How does a small protein hold on to a surface that is greasy in some places and strongly positive in others? That is the chemical problem here. The target is a nuclear transport factor 2 family protein from Pseudonocardia, and the site offers patches of valine, leucine and isoleucine set among many arginines, with a lysine and a few acids nearby. A binder has to bury nonpolar side chains against the first kind of surface and answer the charge of the second. Structures and binding effects in this document are all computed, not measured, and whether any of these designs really binds is unknown.

Target sequence: MTMEIQQLMWVIEGLAEDFRTAVYVDRDLDRALALVTEDCEVRHVPAGTGADGRQALAHHLTGEVWPHLPDDLEFRRVTRTSDQRRVVAESAVTFTHDRELPWLLPGIAPTHRRVETTVVSVVTAKHRSRAGRTETWIRSHRSLWDHAGMLAAIGMPPAGIRTTQDLAV

Starting design, a 79-residue minibinder: MKKPSPEILAIAEKIFQKGKAEMAAHKEKTGRPMTLLEFFLLLVVLEGQLWDSVLKYDPEVDDDIIFEQFRKREARLQQ

Predicted structure:
């Protein structure tokens, strides 16, 4: 065996943190894309936004996320757990809703209210072993939060909570 | 060409049926479809169970087989 389960857990925890940092701290496109598979799935689940595939992710980050990041956006990791396939991380996220946020609150004009929410990310890894060497990438990244609570925090009614009917194509 | 064994297909189909039943029970209880949060939380559970069951059967399975079998069934649950 080329790697033990604990070593795999440490690798994917590192990948998940590196991705979060590349996206929300450094805004480093090359690093964010290098961490994911070509067919990666990134979803901001309650908003129904995200990207399917590395190219779509590049467009999503440069067009929908980075131009709109609040200047006071902060993350504080609360807890993290993993197995050899997935990392689940809980973070406290705070910001002022001072601009439209297409990936979190699509179509909602700035309310200038402070938001504090817990965001859970579920990151699923793909491992590939060749010649005793294991390579690992993010295959799926899902962000989950209490969207009704976020809407209430900015003074919005719960109308527009997306359902499985909104996924039908 | 990667080809799932009949046993892996059976495991994946059992997971699909569990997901279908959970969605139906949710709709009966609540009178509405699942929100995206509810649905993707269900998917997190189902995918974990698929991985656990398949790896118990075949610890050396190619990851792409499991990802493909889950994606096909995720799509069917959305219909």
């Amino acid at each position: 065996m080329t790697m033990e389960i604990q070593q795999l857990m440490w690798v994917i925890e590192g990948l998940a943190e590196d991705f979060r940092t590349a996206v929300y701290v450094d805004r480093d496109l090359d690093r964010a894309l290098a961490l994911v598979t070509e067919d990666c799935e990134v979803r901001h689940v309650p908003a129904g936004t995200g990207a399917d595939g590395r190219q779509a992710l590049a467009h999503h980050l440069t067009g929908e996320v980075w131009p709109h990041l609040p200047d006071d956006l902060e993350f504080r990791r609360v807890t993290r757990t993993s197995d050899q396939r997935r990392v689940v991380a809980e973070s406290a996220v705070t910001f002022t809703h001072d601009r439209e946020l297409p990936w979190l609150l699509p179509g909602i004009a700035p309310t200038h209210r402070r938001v504090e929410t817990t965001v859970v990310s579920v990151v699923t890894a793909k491992h590939r072993s060749r010649a005793g060497r294991t390579e690992t990438w993010i295959r799926s990244h899902r962000s989950l939060w209490d969207h009704a609570g976020m809407l209430a925090a900015i003074g919005m009614p719960p109308a527009g909570i997306r359902t499985t009917q909104d996924l039908a194509v | 060409m990667k080809k799932p064994s009949p046993e892996i297909l059976a495991i994946a189909e059992k997971i699909f049926q569990k997901g279908k039943a959970e969605m139906a029970a949710h709709k009966e209880k609540t009178g509405r479809p699942m929100t995206l949060l509810e649905f993707f939380l269900l998917l997190v559970v189902l995918e974990g169970q698929l991985w656990d069951s398949v790896l118990k059967y075949d610890p050396e399975v190619d990851d792409d087989i499991i990802f493909e079998q889950f994606r096909k069934r995720e799509a069917r649950l959305q219909q």

In the starting model, a loop and two helices of the binder meet the target. Loop residues Pro33, Met34 and Thr35 lie along target residues 161 to 165. On helix 2, Leu36, Leu37, Phe39 and Phe40 cover nonpolar ground around the target's Val45, Leu144 and Leu167, while Glu47 forms a salt bridge with Arg142 and Trp51 lies against Arg85. On helix 3, Asp63 pairs with Arg85 and Asp64 with Lys126. Two spots look awkward: the binder's Glu74 is near the target's Glu41, and its Arg71 is near Arg139, like charge facing like. This design is the first reference. Each variant is compared with the reference of the moment, and replaces it only if it is predicted to be better.

Rank Glu74Ser against the reference: which is predicted to bind the target more strongly?

Result: The reference, by a large predicted margin, so it stays. Glu74, on helix 3, has its negative charge close to the target's Glu41. Serine removes that charge, which might sound like relief, yet the model no longer settles on a reliable placement for the binder. The contacts don't explain why.

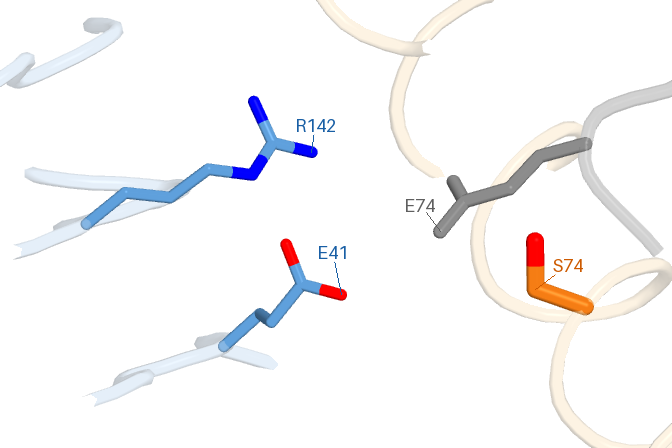
Glu74Ser laid onto the earlier design's pose, with the old side chain in gray, the new one in orange, and the target's Glu41 and Arg142 in blue. Each close-up shows one of several predicted models, with close polar atoms joined by dashes; a bond that most other predictions lack is treated as absent in the text.

If we make Leu36Phe and Phe40Leu together, do we lose predicted affinity?

Result: Yes, predicted affinity falls, and the reference is kept. Both residues are on helix 2. Leu36 touches the target's Val45, Arg162, Thr163 and Leu167, and Phe40 touches Val45 and Arg142. The variant has no trustworthy pose. Perhaps the two sizes are not interchangeable between these places, but the mutations came together, so neither can be blamed alone.

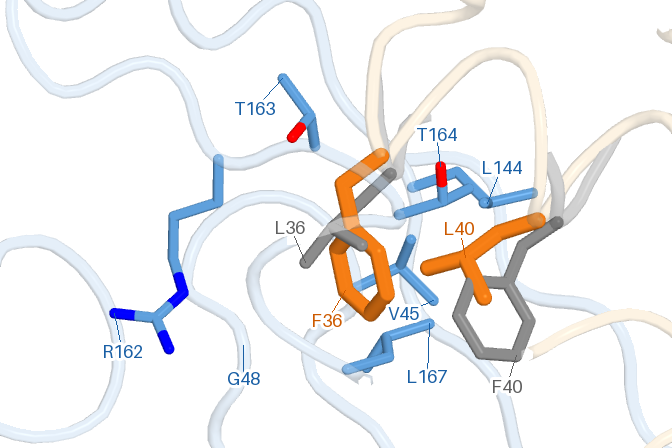
Leu36Phe and Phe40Leu laid onto the earlier design's pose, near the target's Val45, Gly48, Leu144, Arg162, Thr163, Thr164 and Leu167.

Pick the right word for the predicted binding of the Arg71Pro, Glu74Phe variant: stronger or weaker?

Result: Weaker, and by a lot; the reference stands. Both mutations are on helix 3 and remove the two like-charge encounters, Arg71 with Arg139 and Glu74 with Glu41. Still, the model cannot place the variant with confidence. Proline usually disrupts a helix, so damage to the binder's own fold is a plausible reason, though the pair doesn't show which change matters more.

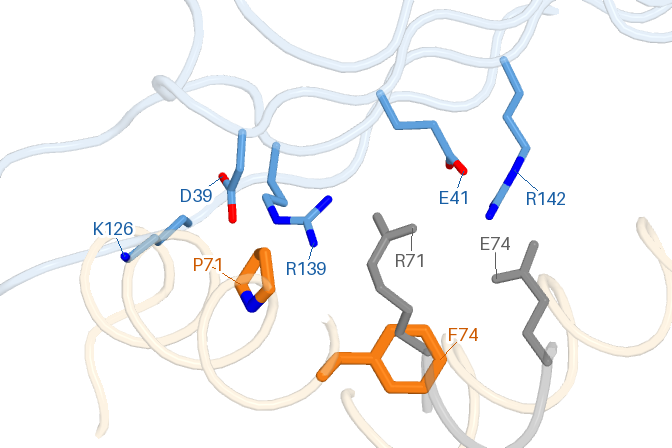
Arg71Pro and Glu74Phe laid onto the earlier design's pose, near the target's Asp39, Glu41, Lys126, Arg139 and Arg142.

Should Trp51Asp be avoided?

Result: Yes, predicted binding drops sharply, and the reference is unchanged. Trp51, on helix 2, lies against the target's Arg85. Aspartate has the charge to attract an arginine, but the variant gives no dependable pose. The likely inference is that a small acid does not make up for the broad aromatic surface lost here.

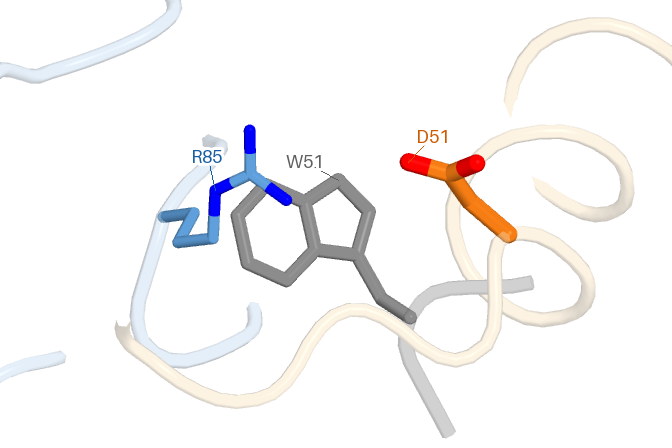
Trp51Asp, shown with the target's Arg85.

In the computational model, do Leu37Tyr and Phe39Arg together tighten or loosen the complex with the target?

Result: They loosen it, and the reference remains. Both sites are on helix 2. Tyr37 keeps the old contact with Leu144 and adds Trp145 and Asp146, with hydrogen bonds to the backbone of both. Arg39, however, holds nothing steadily, where Phe39 had covered Thr164 and Leu167. The whole pose shifts: Leu36 gains Pro46 and Phe40 gains Val122 and Leu144, but Pro33 loses Thr163 and Gln165, and Met34 loses its backbone pairing with Thr164. One reading is that a charged side chain suits the nonpolar spot at 39 poorly, though the pair leaves this unproven.

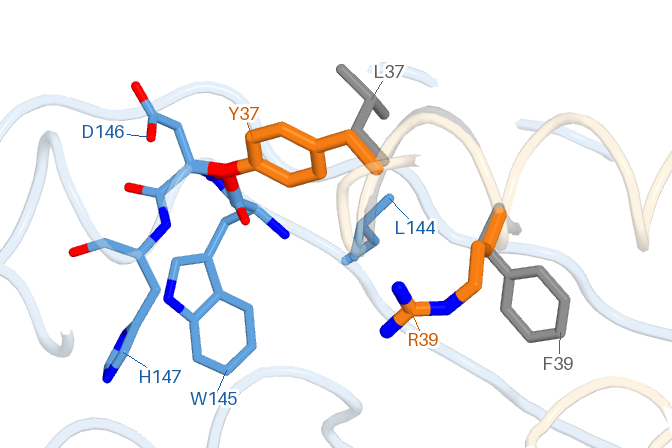
Leu37Tyr and Phe39Arg in the new pose, with the old binder laid onto it, near the target's Leu144, Trp145, Asp146 and His147.

Is the Leu37Phe, Asp63Ile variant predicted to be worse at binding the target than the reference?

Result: Yes, it is predicted to be much worse, so the reference holds its place. On helix 2, Leu37 touches Leu144. On helix 3, Asp63 makes a salt bridge with Arg85 and a hydrogen bond to the backbone of His127. The variant finds no convincing pose. Isoleucine can make neither of Asp63's polar contacts, which may be part of the cost, but the contribution of Phe37 is not separated from it.

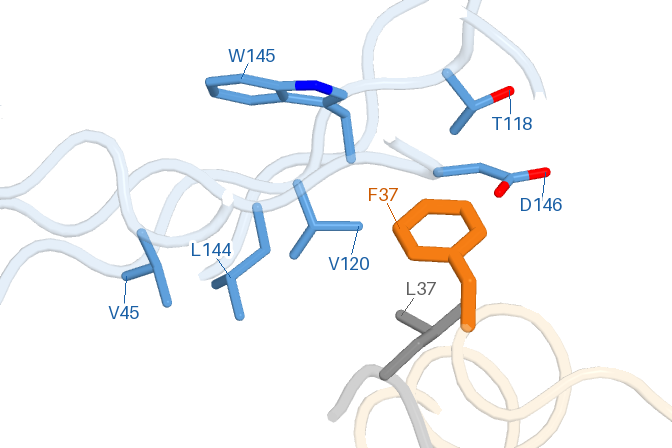
Leu37Phe, shown with the target's Val45, Thr118, Val120, Leu144, Trp145 and Asp146.

Rank Asp64Leu with Glu74Ala against the reference: which is predicted to bind the target more strongly?

Result: The reference, again by a wide predicted margin, and it stays. Both mutations are on helix 3. Asp64 forms a salt bridge with the target's Lys126, which an uncharged leucine cannot do, and Ala74 removes the negative charge near Glu41. No firm pose emerges. Loss of the pairing with Lys126 is a reasonable suspect, but only a suspect, because two sites changed.

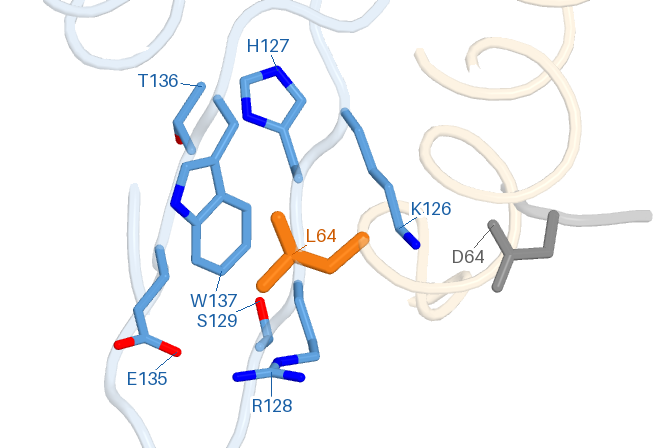
Asp64Leu laid onto the earlier design's pose, near the target's Lys126, His127, Arg128, Ser129, Glu135, Thr136 and Trp137.

If we make Phe40Tyr, do we lose predicted affinity?

Result: No, we are predicted to gain it, and this variant becomes the new reference. Residue 40, on helix 2, keeps its contacts with the target's Val45 and Arg142 and now reaches Arg43 as well. Tyrosine keeps the aromatic ring and adds a hydroxyl group, which probably suits a spot that is part nonpolar and part arginine.

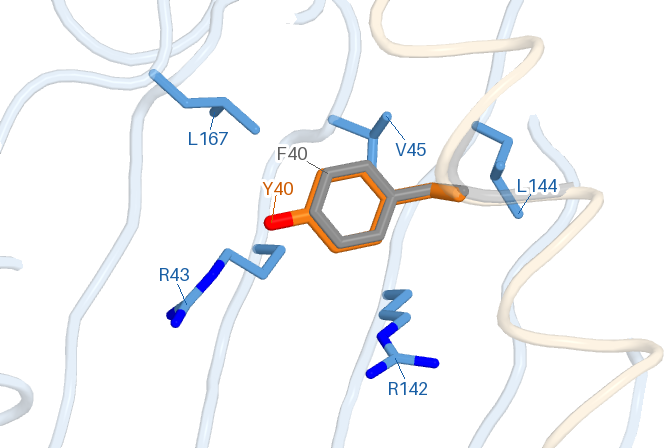
Phe40Tyr, shown with the target's Arg43, Val45, Arg142, Leu144 and Leu167.

Pick the right word for the predicted binding of the Asp52Asn variant, now built on Tyr40: stronger or weaker?

Result: Weaker, so the Tyr40 design remains the reference. Residue 52 is on helix 2 and has no steady contact with the target either before or after the mutation. Asparagine is close to aspartate in size but carries no charge. The contacts don't account for the drop.

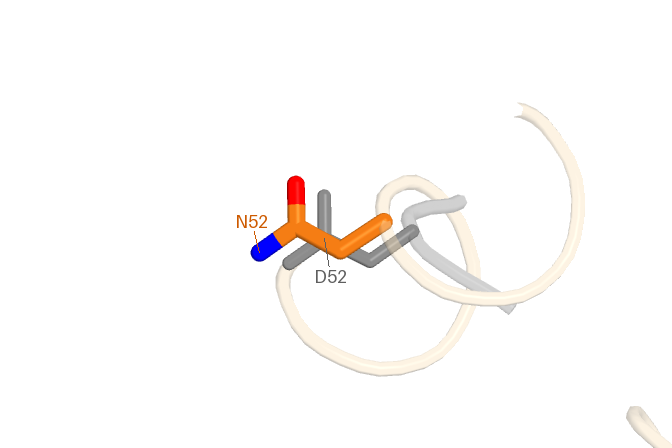
Asp52Asn, with no target residue close enough to be drawn.

Should Gln78Ala be avoided?

Result: Yes, predicted binding drops in this background, and the reference is retained. Residue 78, on helix 3, touches the target's Leu167 as glutamine and still does as alanine. The visible loss is elsewhere: Glu47 no longer holds its salt bridge with Arg142. That may be the reason, although the contacts don't show how a change at 78 would cause it.

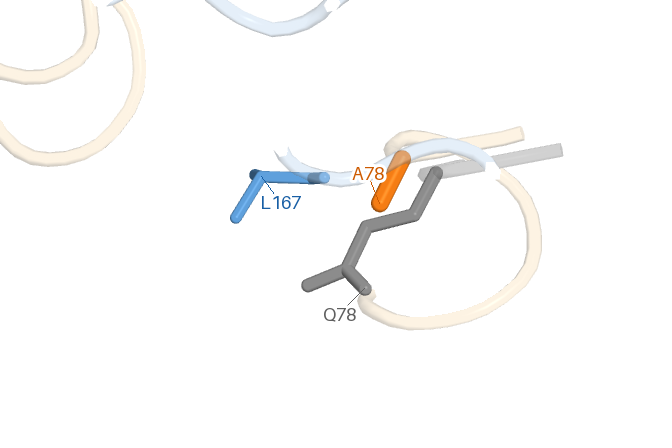
Gln78Ala, shown with the target's Leu167.

In the computational model, does Leu37Glu tighten or loosen the complex with the target?

Result: It loosens it greatly, and the reference does not change. On helix 2, Leu37 rests on the target's Leu144; Glu37 meets Pro46 instead. Asp64 gains a salt bridge with Arg139, but Glu47 loses Arg142, and Asp63 loses both Arg85 and the backbone of His127. A charged side chain is probably a poor fit for this nonpolar place.

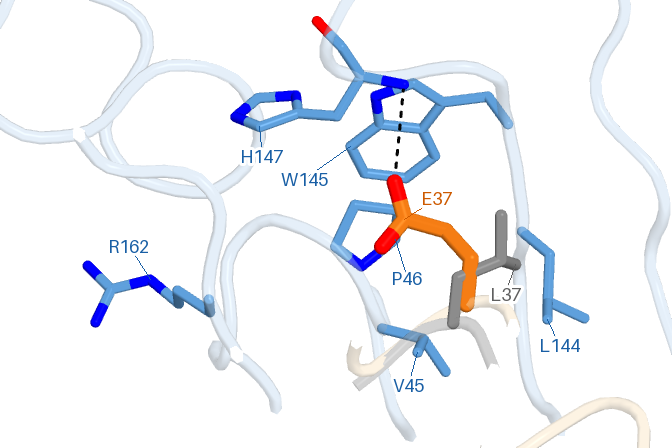
Leu37Glu, shown with the target's Val45, Pro46, Leu144, Trp145, His147 and Arg162.

Is the Phe70Met variant predicted to be worse at binding the target than the reference?

Result: No, it is predicted to be better, and it becomes the new reference, now with Tyr40 and Met70. Residue 70 is on helix 3 and has no steady target contact with either side chain. Both are nonpolar, so the benefit may come from packing within the binder, but the contacts can't confirm that.

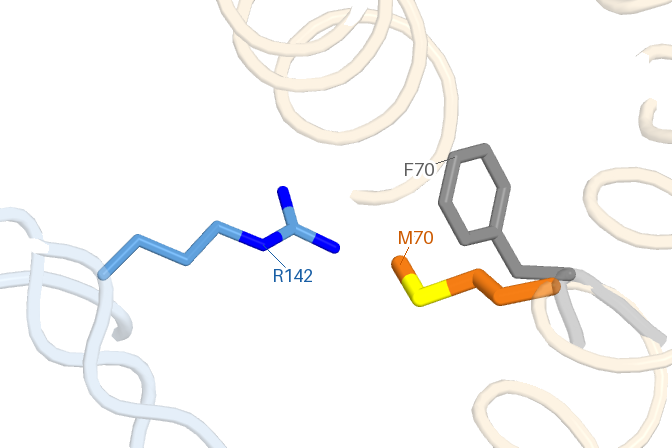
Phe70Met, shown with the target's Arg142.

Rank Leu36Lys against the reference: which is predicted to bind the target more strongly?

Result: The reference, by a large predicted margin, and it is kept. Leu36, at the start of helix 2, sits among Val45, Arg162, Thr163 and Leu167, and its backbone pairs with that of Arg162. With lysine the model offers no reliable pose. A positive charge placed among nonpolar side chains and beside an arginine is a likely cause.

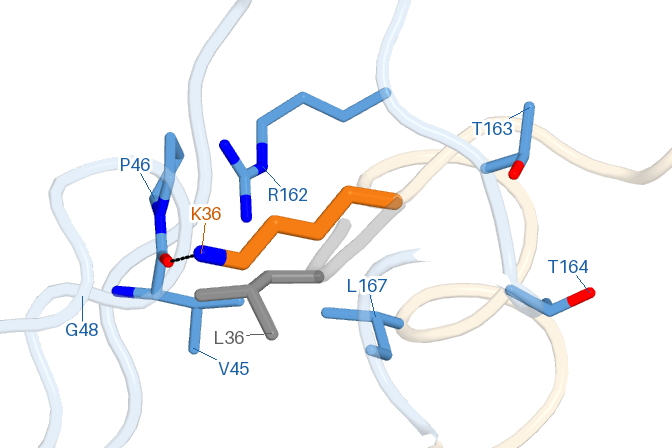
Leu36Lys, shown with the target's Val45, Pro46, Gly48, Arg162, Thr163, Thr164 and Leu167.

If we make Glu47Gln and Glu68Asp together, do we lose predicted affinity?

Result: Yes, predicted affinity falls steeply, and the reference stays. Glu47, on helix 2, trades its salt bridge with Arg142 for a hydrogen bond to Arg86. Residue 68, on helix 3, has no steady target contact before or after. Around them, Met23 gains Thr164, Tyr40 gains Leu144 and Arg71 gains a salt bridge with Glu41, while Leu37 loses Leu144 and Tyr40 loses Arg43. Losing the charge at 47 may weigh most, but the pair leaves that open.

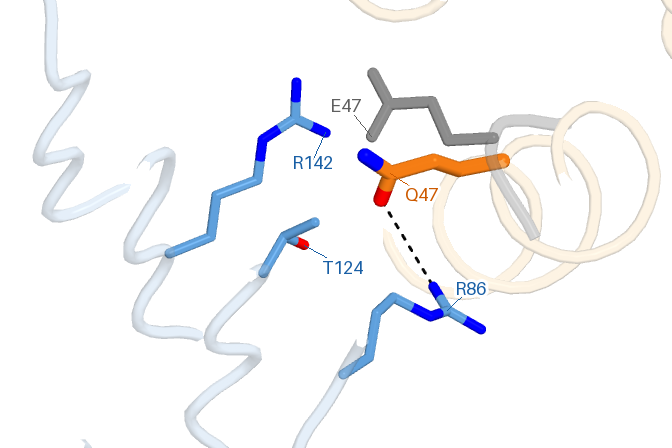
Glu47Gln, shown with the target's Arg86, Thr124 and Arg142.

Pick the right word for the predicted binding of the Gln78Ala variant, tried again now that residue 70 is methionine: stronger or weaker?

Result: Neither; the two are predicted to be about equal, and the reference is not replaced. Alanine again keeps the contact with Leu167, and this time no other contact is lost. Glutamine's extra length and polarity seem to add little here, so the effect of this mutation depends on its background.

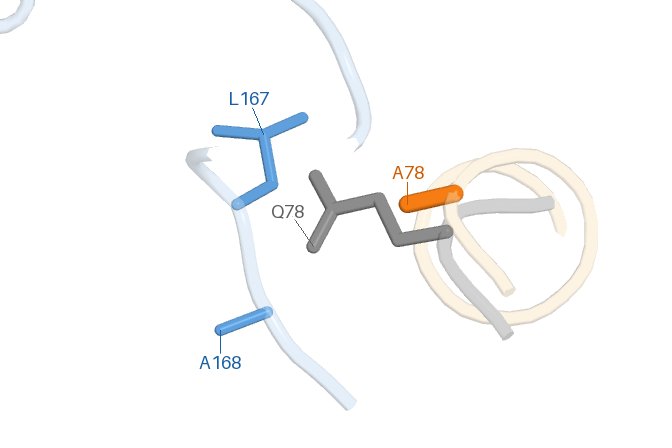
Gln78Ala, shown with the target's Leu167 and Ala168.

Should the pair Glu47Gln and Asp52Asn be avoided?

Result: Yes, predicted binding drops heavily, and the reference survives. Both residues are on helix 2. Glu47 pairs with Arg142, while Asp52 in this reference lies close to the target's Asp83, like charge near like. The mutations remove both negative charges, and no solid pose results. Easing the repulsion at 52 evidently doesn't rescue the variant, and losing the salt bridge at 47 may be what hurts.

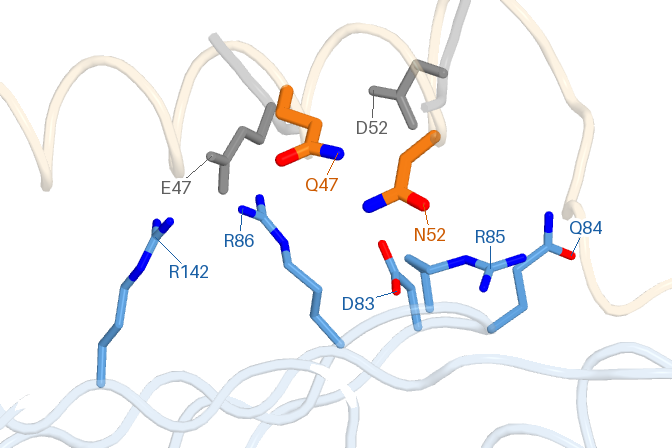
Glu47Gln and Asp52Asn laid onto the earlier design's pose, near the target's Asp83, Gln84, Arg85, Arg86 and Arg142.

In the computational model, do Met34Arg and Glu74Ala together tighten or loosen the complex with the target?

Result: They tighten it, and the variant becomes the new reference. In the loop, residue 34 keeps its backbone-to-backbone hydrogen bond with Thr164, which doesn't depend on the side chain. On helix 3, Glu74 had a salt bridge with Arg142 but also sat near Glu41; Ala74 has no steady contact. Leu55, on helix 2, now reaches Arg85. Relief from the Glu41 repulsion could help, but the pair doesn't reveal which mutation does the work.

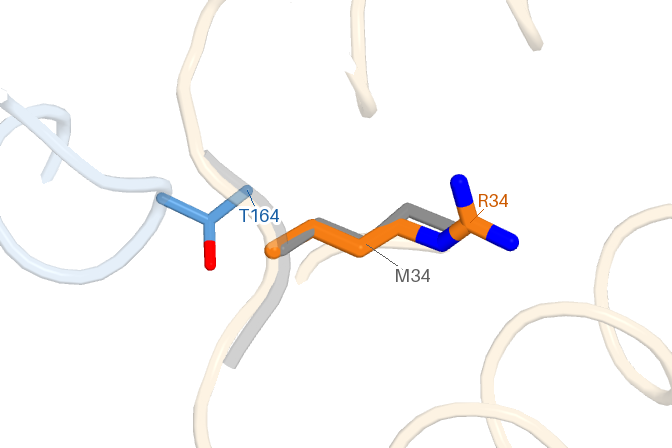
Met34Arg, shown with the target's Thr164.

Is the Tyr40His variant predicted to be worse at binding the target than the reference?

Result: No, it is predicted to be equivalent, so the reference keeps Tyr40. On helix 2, His40 still touches Val45 and Arg142. It gives up Arg43, including a hydrogen bond, and gains a hydrogen bond to Arg142. Val44 also gains Arg142, while Leu55 loses Arg85. These gains and losses plausibly cancel, since histidine too is aromatic and polar.

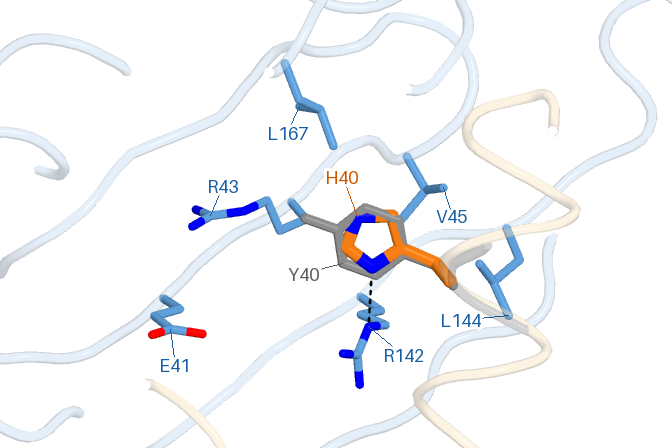
Tyr40His, shown with the target's Glu41, Arg43, Val45, Arg142, Leu144 and Leu167.

The best design overall is therefore the reference that carries Phe40Tyr, Phe70Met, Met34Arg and Glu74Ala. It is predicted to bind far more strongly than the starting design.

Final design: MKKPSPEILAIAEKIFQKGKAEMAAHKEKTGRPRTLLEFYLLLVVLEGQLWDSVLKYDPEVDDDIIFEQMRKRAARLQQ

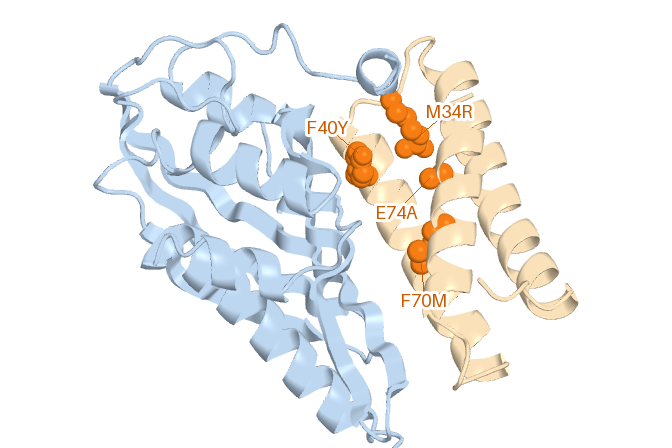
The whole final complex, target in pale blue and binder in pale orange, with the side chains that differ from the start as orange spheres.

What, then, does this target want from a binder? The predictions favor a nonpolar core on helix 2. Position 36 calls for leucine: lysine fails there on its own, and phenylalanine fails in a pair. Position 37 also favors leucine, since glutamate alone is costly and the aromatic replacements came only in losing pairs. Phenylalanine at 39 covers Thr164 and Leu167, and arginine there looks unpromising, though it was never tested alone. Position 40 favors an aromatic ring with a polar group: tyrosine improves on phenylalanine, and histidine matches tyrosine. Position 51 favors tryptophan against Arg85.

Around that core, the predictions favor acids facing the target's positive charges: Glu47 for Arg142, Asp63 for Arg85 and Asp64 for Lys126. Every variant that neutralizes one of them does much worse, but always with a second mutation present, so this lesson is likely, not settled. Asp52 is also better kept, for reasons the contacts don't show.

Other positions teach caution. Alanine at 78 costs binding in one background and nothing in another. At 74, serine does badly in the starting design, yet alanine belongs to the best one, so removing a like charge is no sure gain. Methionine at 70 helps without touching the target. What the predictions advise against most clearly is putting charge into the nonpolar patch at 36 and 37, or giving up the broad aromatic side chain at 51.